# Substitutions in a minibinder against Spiroplasma competence damage-inducible protein A

Target sequence, from Spiroplasma competence damage-inducible protein A: MNELFQYLKLNNLTISTCESFTGGYFANEITNIQGVSQYYKGSFVCYSDEYKINVLDIDIEIIKKYSSVSKEVLNLMLKNTYKKLKTDIVLAFTGFAPPKDDNPKSGLSYIGFKKQDNISIFEFKVDQDITREQYKNKACNFLIDKLLNS

Starting binder, 63 residues: QISREELLRMLERRLQRLFKMRKEASKRSGRAKRPSPVEESPEEQELSAMIREAIMMIEQLEQ

Co-folded model of the target and the binder:
């Protein structure tokens, strides 16, 4: 998070996010930084499909067709968060954080950013046996790395 | 004599250069365009360490 904060500060950029499986993890971590309120404007936490539909105006038919864990839904999470919050950068996260128990889809996510007119979406997968919190941390760090090196 | 504010500006300029250098290194290694997780190259790892060091120095000056 400190690299991201310094990057935003040096370039005078604002950022917002739409979280799903990360459950507010990004918002919690970035708000630990003193003075970040000038650059970080806030987050939607659309943990359920109902919140993606009702808060972000994502068409239920798109969710039915592609799943809420898809490039298509992630693209809409980015665009519709931008439409509402209008920050220079938007991040979004949707996916299946690993449980301790087996889940075939566990550890698969789509995460991405919108930087001005450019949208980049990544399939994020961790094959290691890690906790849900570690997975959220790795997803955030991966996306920040992609953003800062774009 | 370099003031605290002038030293801070020098470190911020260095940090901006380091971010740019790492971005270019990521392009050379092909990592920037990869859709999946890939380890940093040795060049990127060195630049990341220098970035962390510059940030630490900036944070010390801003306290």
């Amino acid at each position: 998070m400190n690299e991201l904060f310094q990057y935003l500060k040096l370039n005078n950029l604002t950022i917002s996010t739409c979280e799903s499986f990360t459950g507010g993890y990004f918002a919690n971590e970035i708000t630990n930084i003193q003075g970040v309120s000038q650059y970080y404007k806030g987050s939607f936490v659309c943990y359920s499909d109902e919140y993606k539909i009702n808060v972000l105006d994502i068409d239920i038919e798109i969710i039915k067709k592609y799943s809420s864990v898809s490039k298509e839904v992630l693209n809409l999470m980015l665009k519709n968060t931008y439409k509402k919050l209008k920050t220079d950068i938007v991040l979004a996260f949707t996916g299946f954080a690993p449980p301790k128990d087996d889940n075939p889809k566990s550890g698969l996510s789509y995460i991405g950013f919108k930087k001005q007119d450019n949208i980049s979406i990544f399939e994020f997968k961790v094959d290691q046996d890690i906790t849900r919190e570690q997975y959220k941390n790795k997803a955030c760090n991966f996306l920040i790395d992609k953003l800062l090196n774009s | 004599q370099i003031s605290r504010e002038e030293l801070l500006r020098m470190l911020e300029r260095r940090l901006q250069r380091l971010f740019k250098m790492r971005k270019e290194a990521s392009k050379r290694s092909g990592r920037a365009k990869r859709p999946s997780p890939v380890e940093e190259s040795p060049e990127e790892q060195e630049l990341s360490a220098m970035i962390r060091e510059a940030i630490m120095m900036i944070e010390q000056l801003e306290q």

All structures and binding effects described here were computed rather than measured.

The site combined two target helices, one bearing E3, Q6, Y7 and L10 and the other F142, D145, K146 and N149, with a strand around F122 to F124. The binder's first helix reached across both target helices, its second helix lay against the N-terminal one, and the connecting loop met target F124, F142, D145 and K146. All substitutions were in the binder, and each mutant was built on and compared with the reference, the best design up to that point.

## 1. R22→Q + R52→N

With R22→Q + R52→N, binding was expected to decrease sharply from the starting reference. In the first helix, R22 had formed a salt bridge with target E3 and a hydrogen bond to target N149, while R52 in the second helix only grazed E3. The mutant could not be placed reliably. Removing positive charge near E3 was a plausible cause.

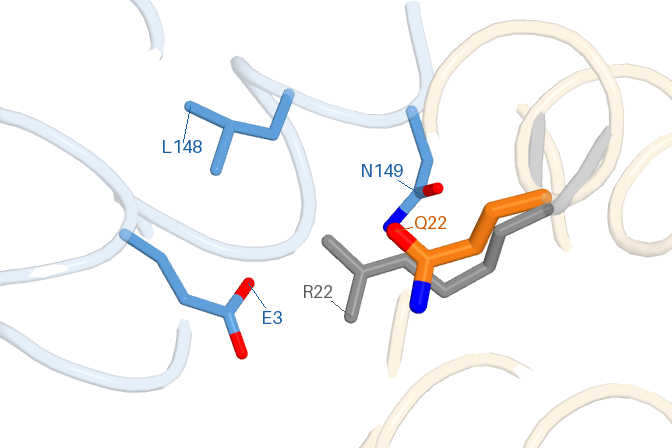
R22→Q overlaid on the reference pose, with the old side chain gray, the new one orange and target E3, L148 and N149 blue. Throughout, dashed lines are the polar contacts of just the one model drawn; the text counts only contacts that most of the models share.

## 2. E12→R + S36→N

As a variant of the reference, E12→R + S36→N was predicted to be about equally effective. First-helix position 12 exchanged a salt bridge with target K9 for a like-charge pairing but still rested against target L10, suggesting that the bridge contributed little. Loop position 36 remained peripheral.

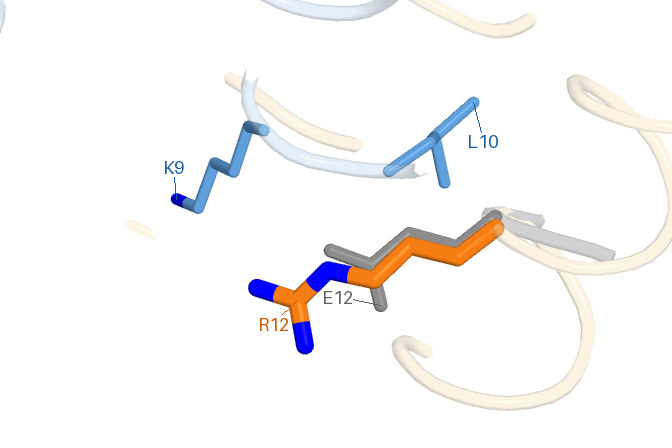
E12→R beside target K9 and L10.

## 3. I2→L + I55→V

Versus the reference, I2→L + I55→V was modelled to bind far worse. Binder I2 had no persistent target contact, whereas I55 in the second helix lay against target N2, E3 and Q6. No dependable complex emerged. The shorter valine may have underfilled this patch, although its effect was not isolated.

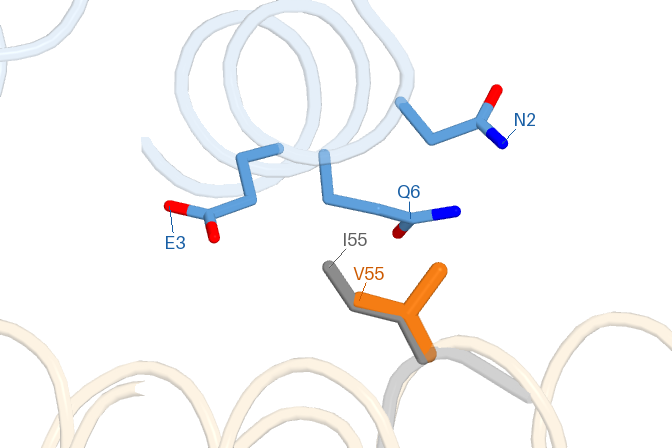
I55→V overlaid on the reference pose, with target N2, E3 and Q6.

## 4. F19→E + R34→T

In the computational screen, F19→E + R34→T was predicted to weaken binding greatly. F19 in the first helix had covered target E3, Y7 and L10, and loop residue R34 had bonded to target K146 through its backbone. The mutant's position was uncertain, but a carboxylate would probably suit neither the nonpolar patch nor the neighbouring acid.

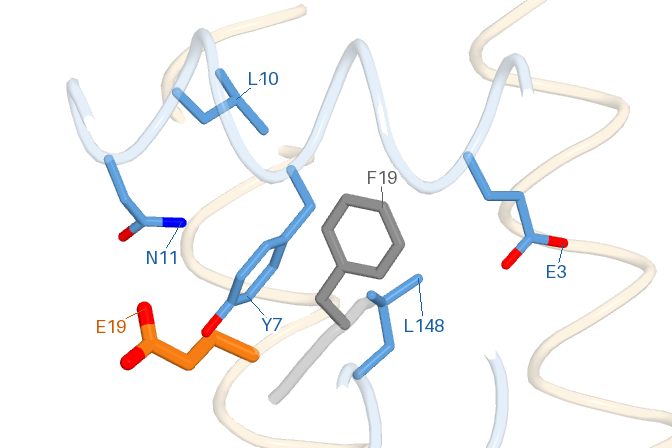
F19→E overlaid on the reference pose, with target E3, Y7, L10, N11 and L148.

## 5. K23→E + S36→L

For K23→E + S36→L, the predicted outcome was a large loss of affinity. First-helix K23 had lain against target N149 and S150 and hydrogen-bonded to the S150 backbone, while binder S36 made only glancing contacts. The new contacts could not be established. An acid may have been unwelcome near the end of the target chain, or leucine may have disturbed the loop.

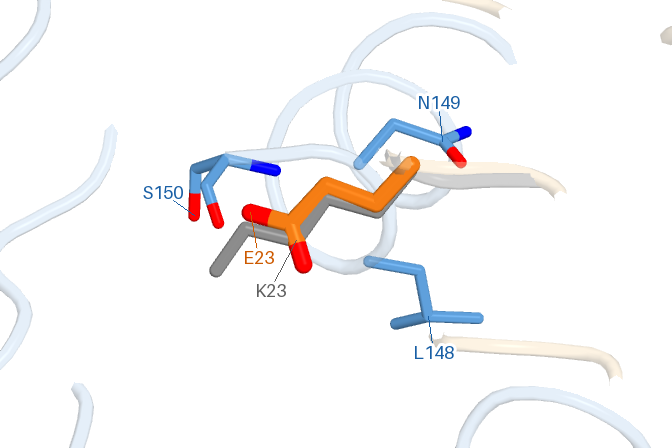
K23→E overlaid on the reference pose, with target L148, N149 and S150.

## 6. L15→F + R52→K

Once L15→F + R52→K was introduced, binding was expected to fall far below that of the reference. L15 in the first helix had fitted against target Q6 and L10, where an aromatic ring might be too bulky. Lysine preserved the charge at position 52, but without a reliable structure neither substitution could be excluded.

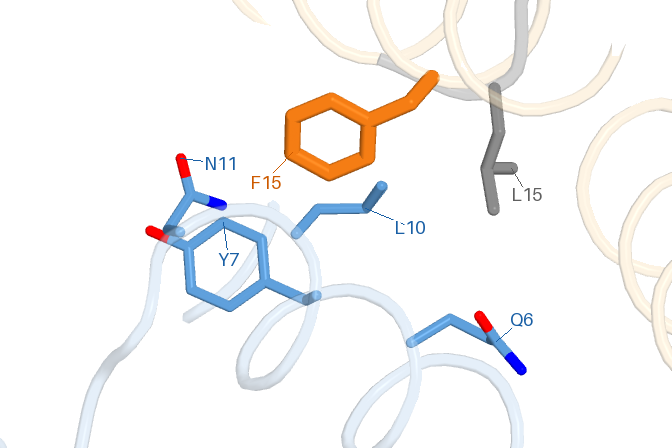
L15→F overlaid on the reference pose, with target Q6, Y7, L10 and N11.

## 7. R34→S + R52→N

The R34→S + R52→N mutant was predicted to be a much weaker binder, with no well-defined placement. The earlier contacts did not explain this, since serine could in principle retain the backbone bond to target K146 and R52 had scarcely reached target E3.

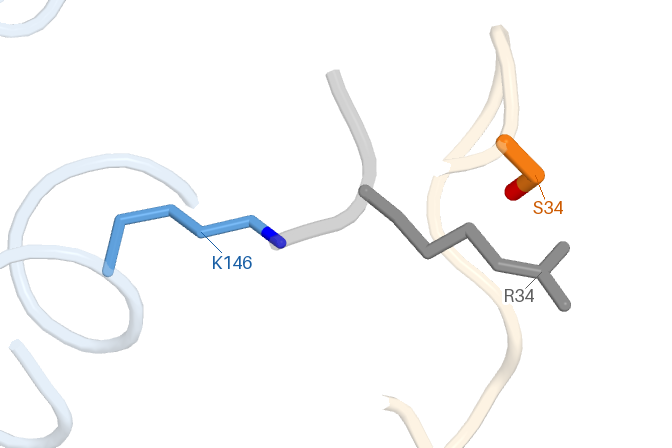
R34→S overlaid on the reference pose, with target K146.

## 8. S26→T + A32→K

Against the reference, S26→T + A32→K was computed to bind far worse. First-helix S26 had sat against target N149, and loop residue A32 had brushed target K146 and N149. Enlarging these small residues may have crowded the interface, although the modelled complex was too uncertain to show it.

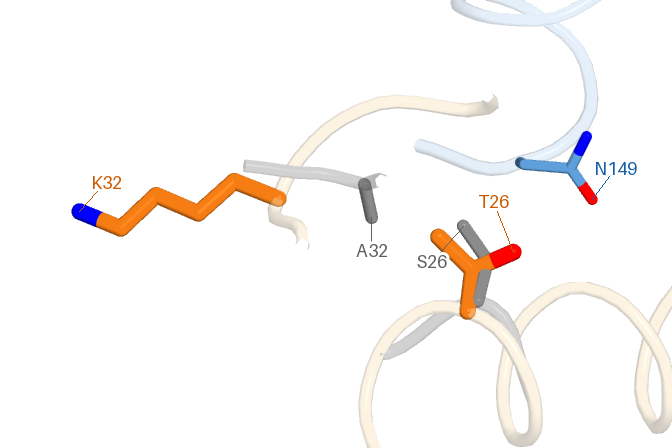
S26→T + A32→K overlaid on the reference pose, with target N149.

## 9. P35→D + E59→M

P35→D + E59→M was predicted to strengthen binding and became the reference. In the second helix, M59 lay against target N2, to which glutamate had made a hydrogen bond. In the loop, D35 kept proline's light contacts with target F122, E123 and F142. Nonpolar packing may have been worth more than a hydrogen bond competing with water, but the two substitutions were not separated.

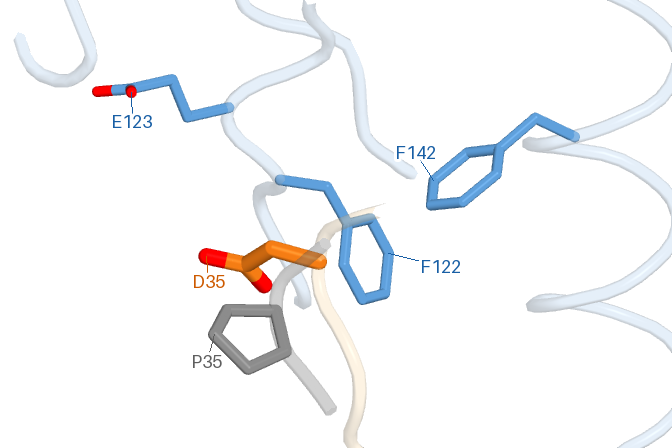
P35→D beside target F122, E123 and F142.

## 10. R34→Q + S36→E

For R34→Q + S36→E, the prediction was essentially no change in affinity, and the reference was retained. Q34 preserved the backbone bond to target K146, and E36 only skimmed target F142. Elsewhere, binder R22 gained a hydrogen bond to target N149, while binder R31 approached the like-charged K146. The arginine side chain at position 34 appeared dispensable.

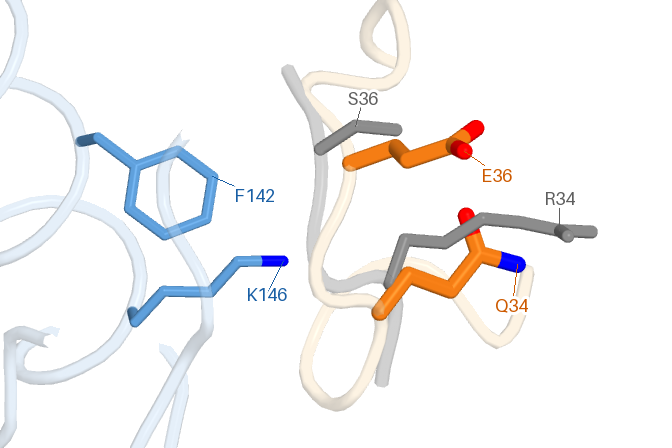
R34→Q + S36→E beside target F142 and K146.

## 11. F19→E + S36→D

With F19→E + S36→D, binding was expected to decrease steeply. The ring that had covered target Y7 and L10 was removed, and no trustworthy arrangement was found. Because an acid at position 36 had been tolerated in mutant 10, and F19→E had also featured in mutant 4, replacing the phenylalanine was the likelier cause.

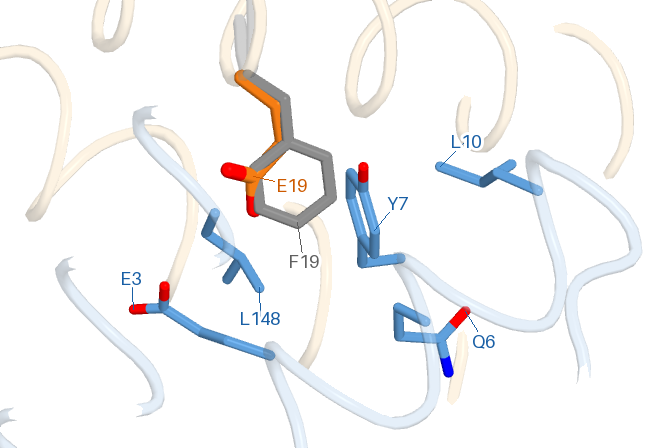
F19→E overlaid on the reference pose, with target E3, Q6, Y7, L10 and L148.

## 12. R34→E + D35→P

R34→E + D35→P was modelled as about as effective as the reference and was not adopted. The backbone bond to target K146 survived charge reversal at position 34, and the restored proline still lightly met target F122, E123 and F142. This pointed to M59 as the source of the gain in mutant 9, unless the two loop changes offset each other.

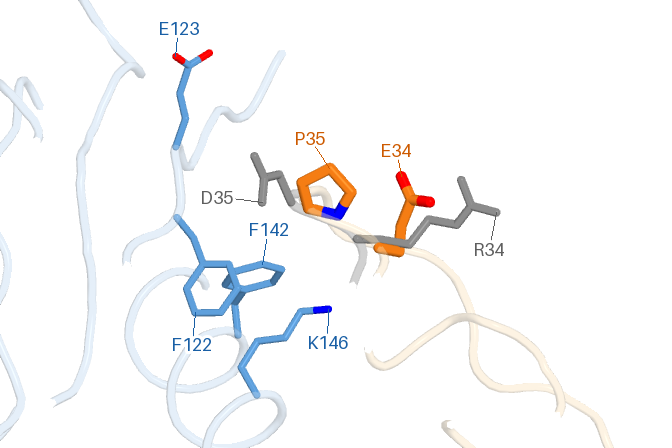
R34→E + D35→P beside target F122, E123, F142 and K146.

## 13. K23→A + P37→I

Versus the reference, K23→A + P37→I was predicted to bind better, and both substitutions were carried forward. A23 stayed against target N149 but gave up target S150, which binder K27 now contacted. Loop residue I37, like proline, rested on target F124 and F142. Binder R22 and R31 gained the same contacts as in mutant 10. Isoleucine may have covered the aromatic pair more fully, and alanine may have stabilized the helix, but neither was tested alone.

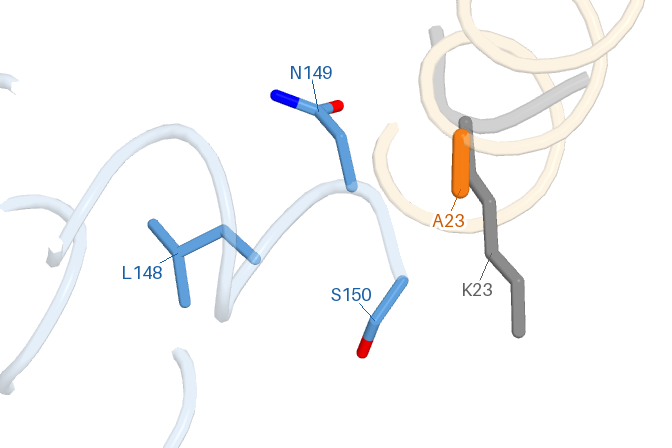
K23→A beside target L148, N149 and S150.

## 14. E12→R + S36→K

In the screen, E12→R + S36→K was predicted to leave binding about unchanged, so the reference stood. R12 maintained contact with target L10 despite lying near the positive target K9, and K36 stayed at the fringe of target F142 and K146. As in mutant 2, charge at position 12 seemed to matter little.

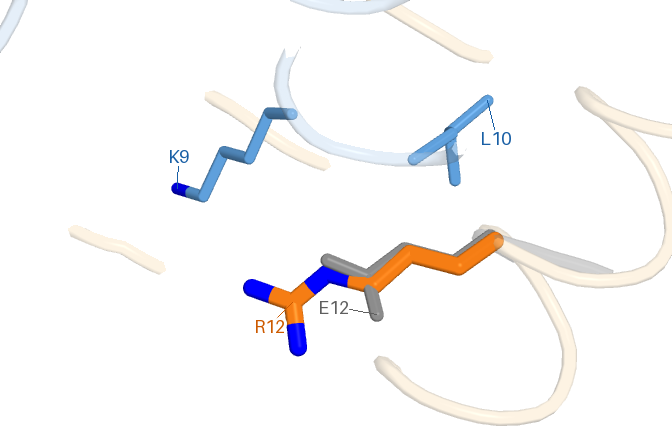
E12→R beside target K9 and L10.

## 15. S26→Q + S36→V

The predicted outcome for S26→Q + S36→V was a large loss of affinity. Q26 remained against target N149 and added a hydrogen bond to target D145, while V36 grazed target F142. However, binder K27 lost contact with target S150, and binder D35 lost a hydrogen bond to the backbone of target E123. Together with mutant 8, this suggested that a larger residue at position 26 displaced neighbouring contacts, though valine may have contributed.

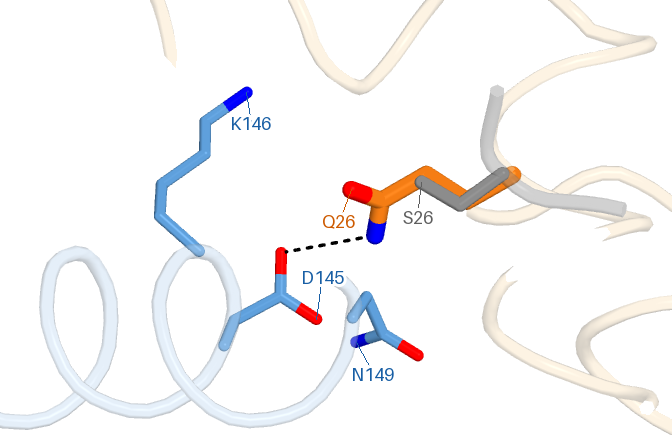
S26→Q beside target D145, K146 and N149.

## 16. R52→Q + I58→K

With R52→Q + I58→K, binding was expected to drop far below that of the reference. These second-helix residues had only brushed target E3 and Q6, respectively, and the mutant gave no credible complex, so contacts did not explain the loss. An effect on the binder's own fold was possible.

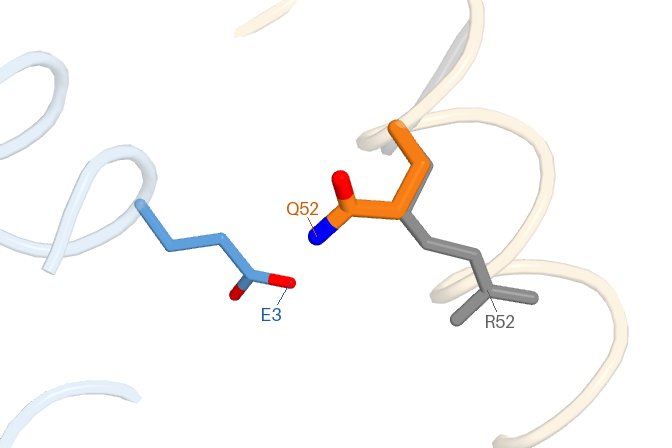
R52→Q overlaid on the reference pose, with target E3.

## Final design and target preferences

The best design was mutant 13, which carried K23→A + P35→D + P37→I + E59→M. It was predicted to bind far better than the start, with a confidently modelled interface.

Final sequence: QISREELLRMLERRLQRLFKMRAEASKRSGRAKRDSIVEESPEEQELSAMIREAIMMIMQLEQ

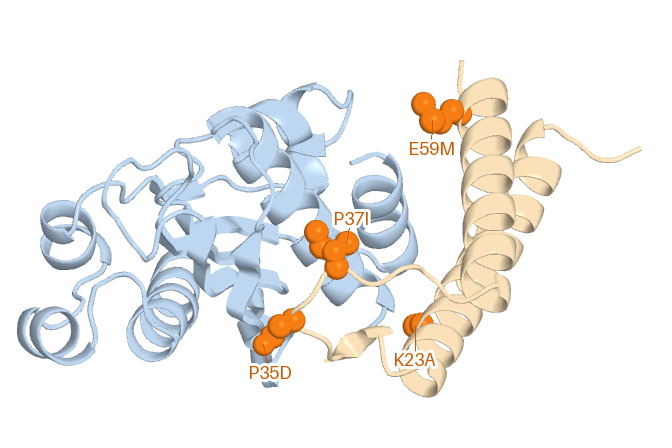
The final complex, with the target pale blue, the binder pale orange and side chains differing from the start shown as orange spheres.

The predictions favored hydrophobic coverage of two target surfaces. Along the target's N-terminal helix, this meant binder L15 and aromatic F19 over Q6, Y7 and L10, with binder I55 and M59 near N2. Over target F124 and F142, it meant a nonpolar residue such as I37. Small side chains at binder positions 23 and 26 suited target N149, and the retained R22, R31 and E62 formed salt bridges with target E3, D145 and K9, respectively. Binder positions 12 and 34 to 36 accepted several polar or charged replacements.

The predictions argued most clearly against an acid at position 19 and added bulk at position 26. Every mutant that replaced R52 also fared poorly, despite its marginal contact. Single mutants cautioned against enlarging L15, neutralizing R22, making position 23 acidic, shortening I55 or charging position 58. Since all substitutions came in pairs, these preferences remained inferences.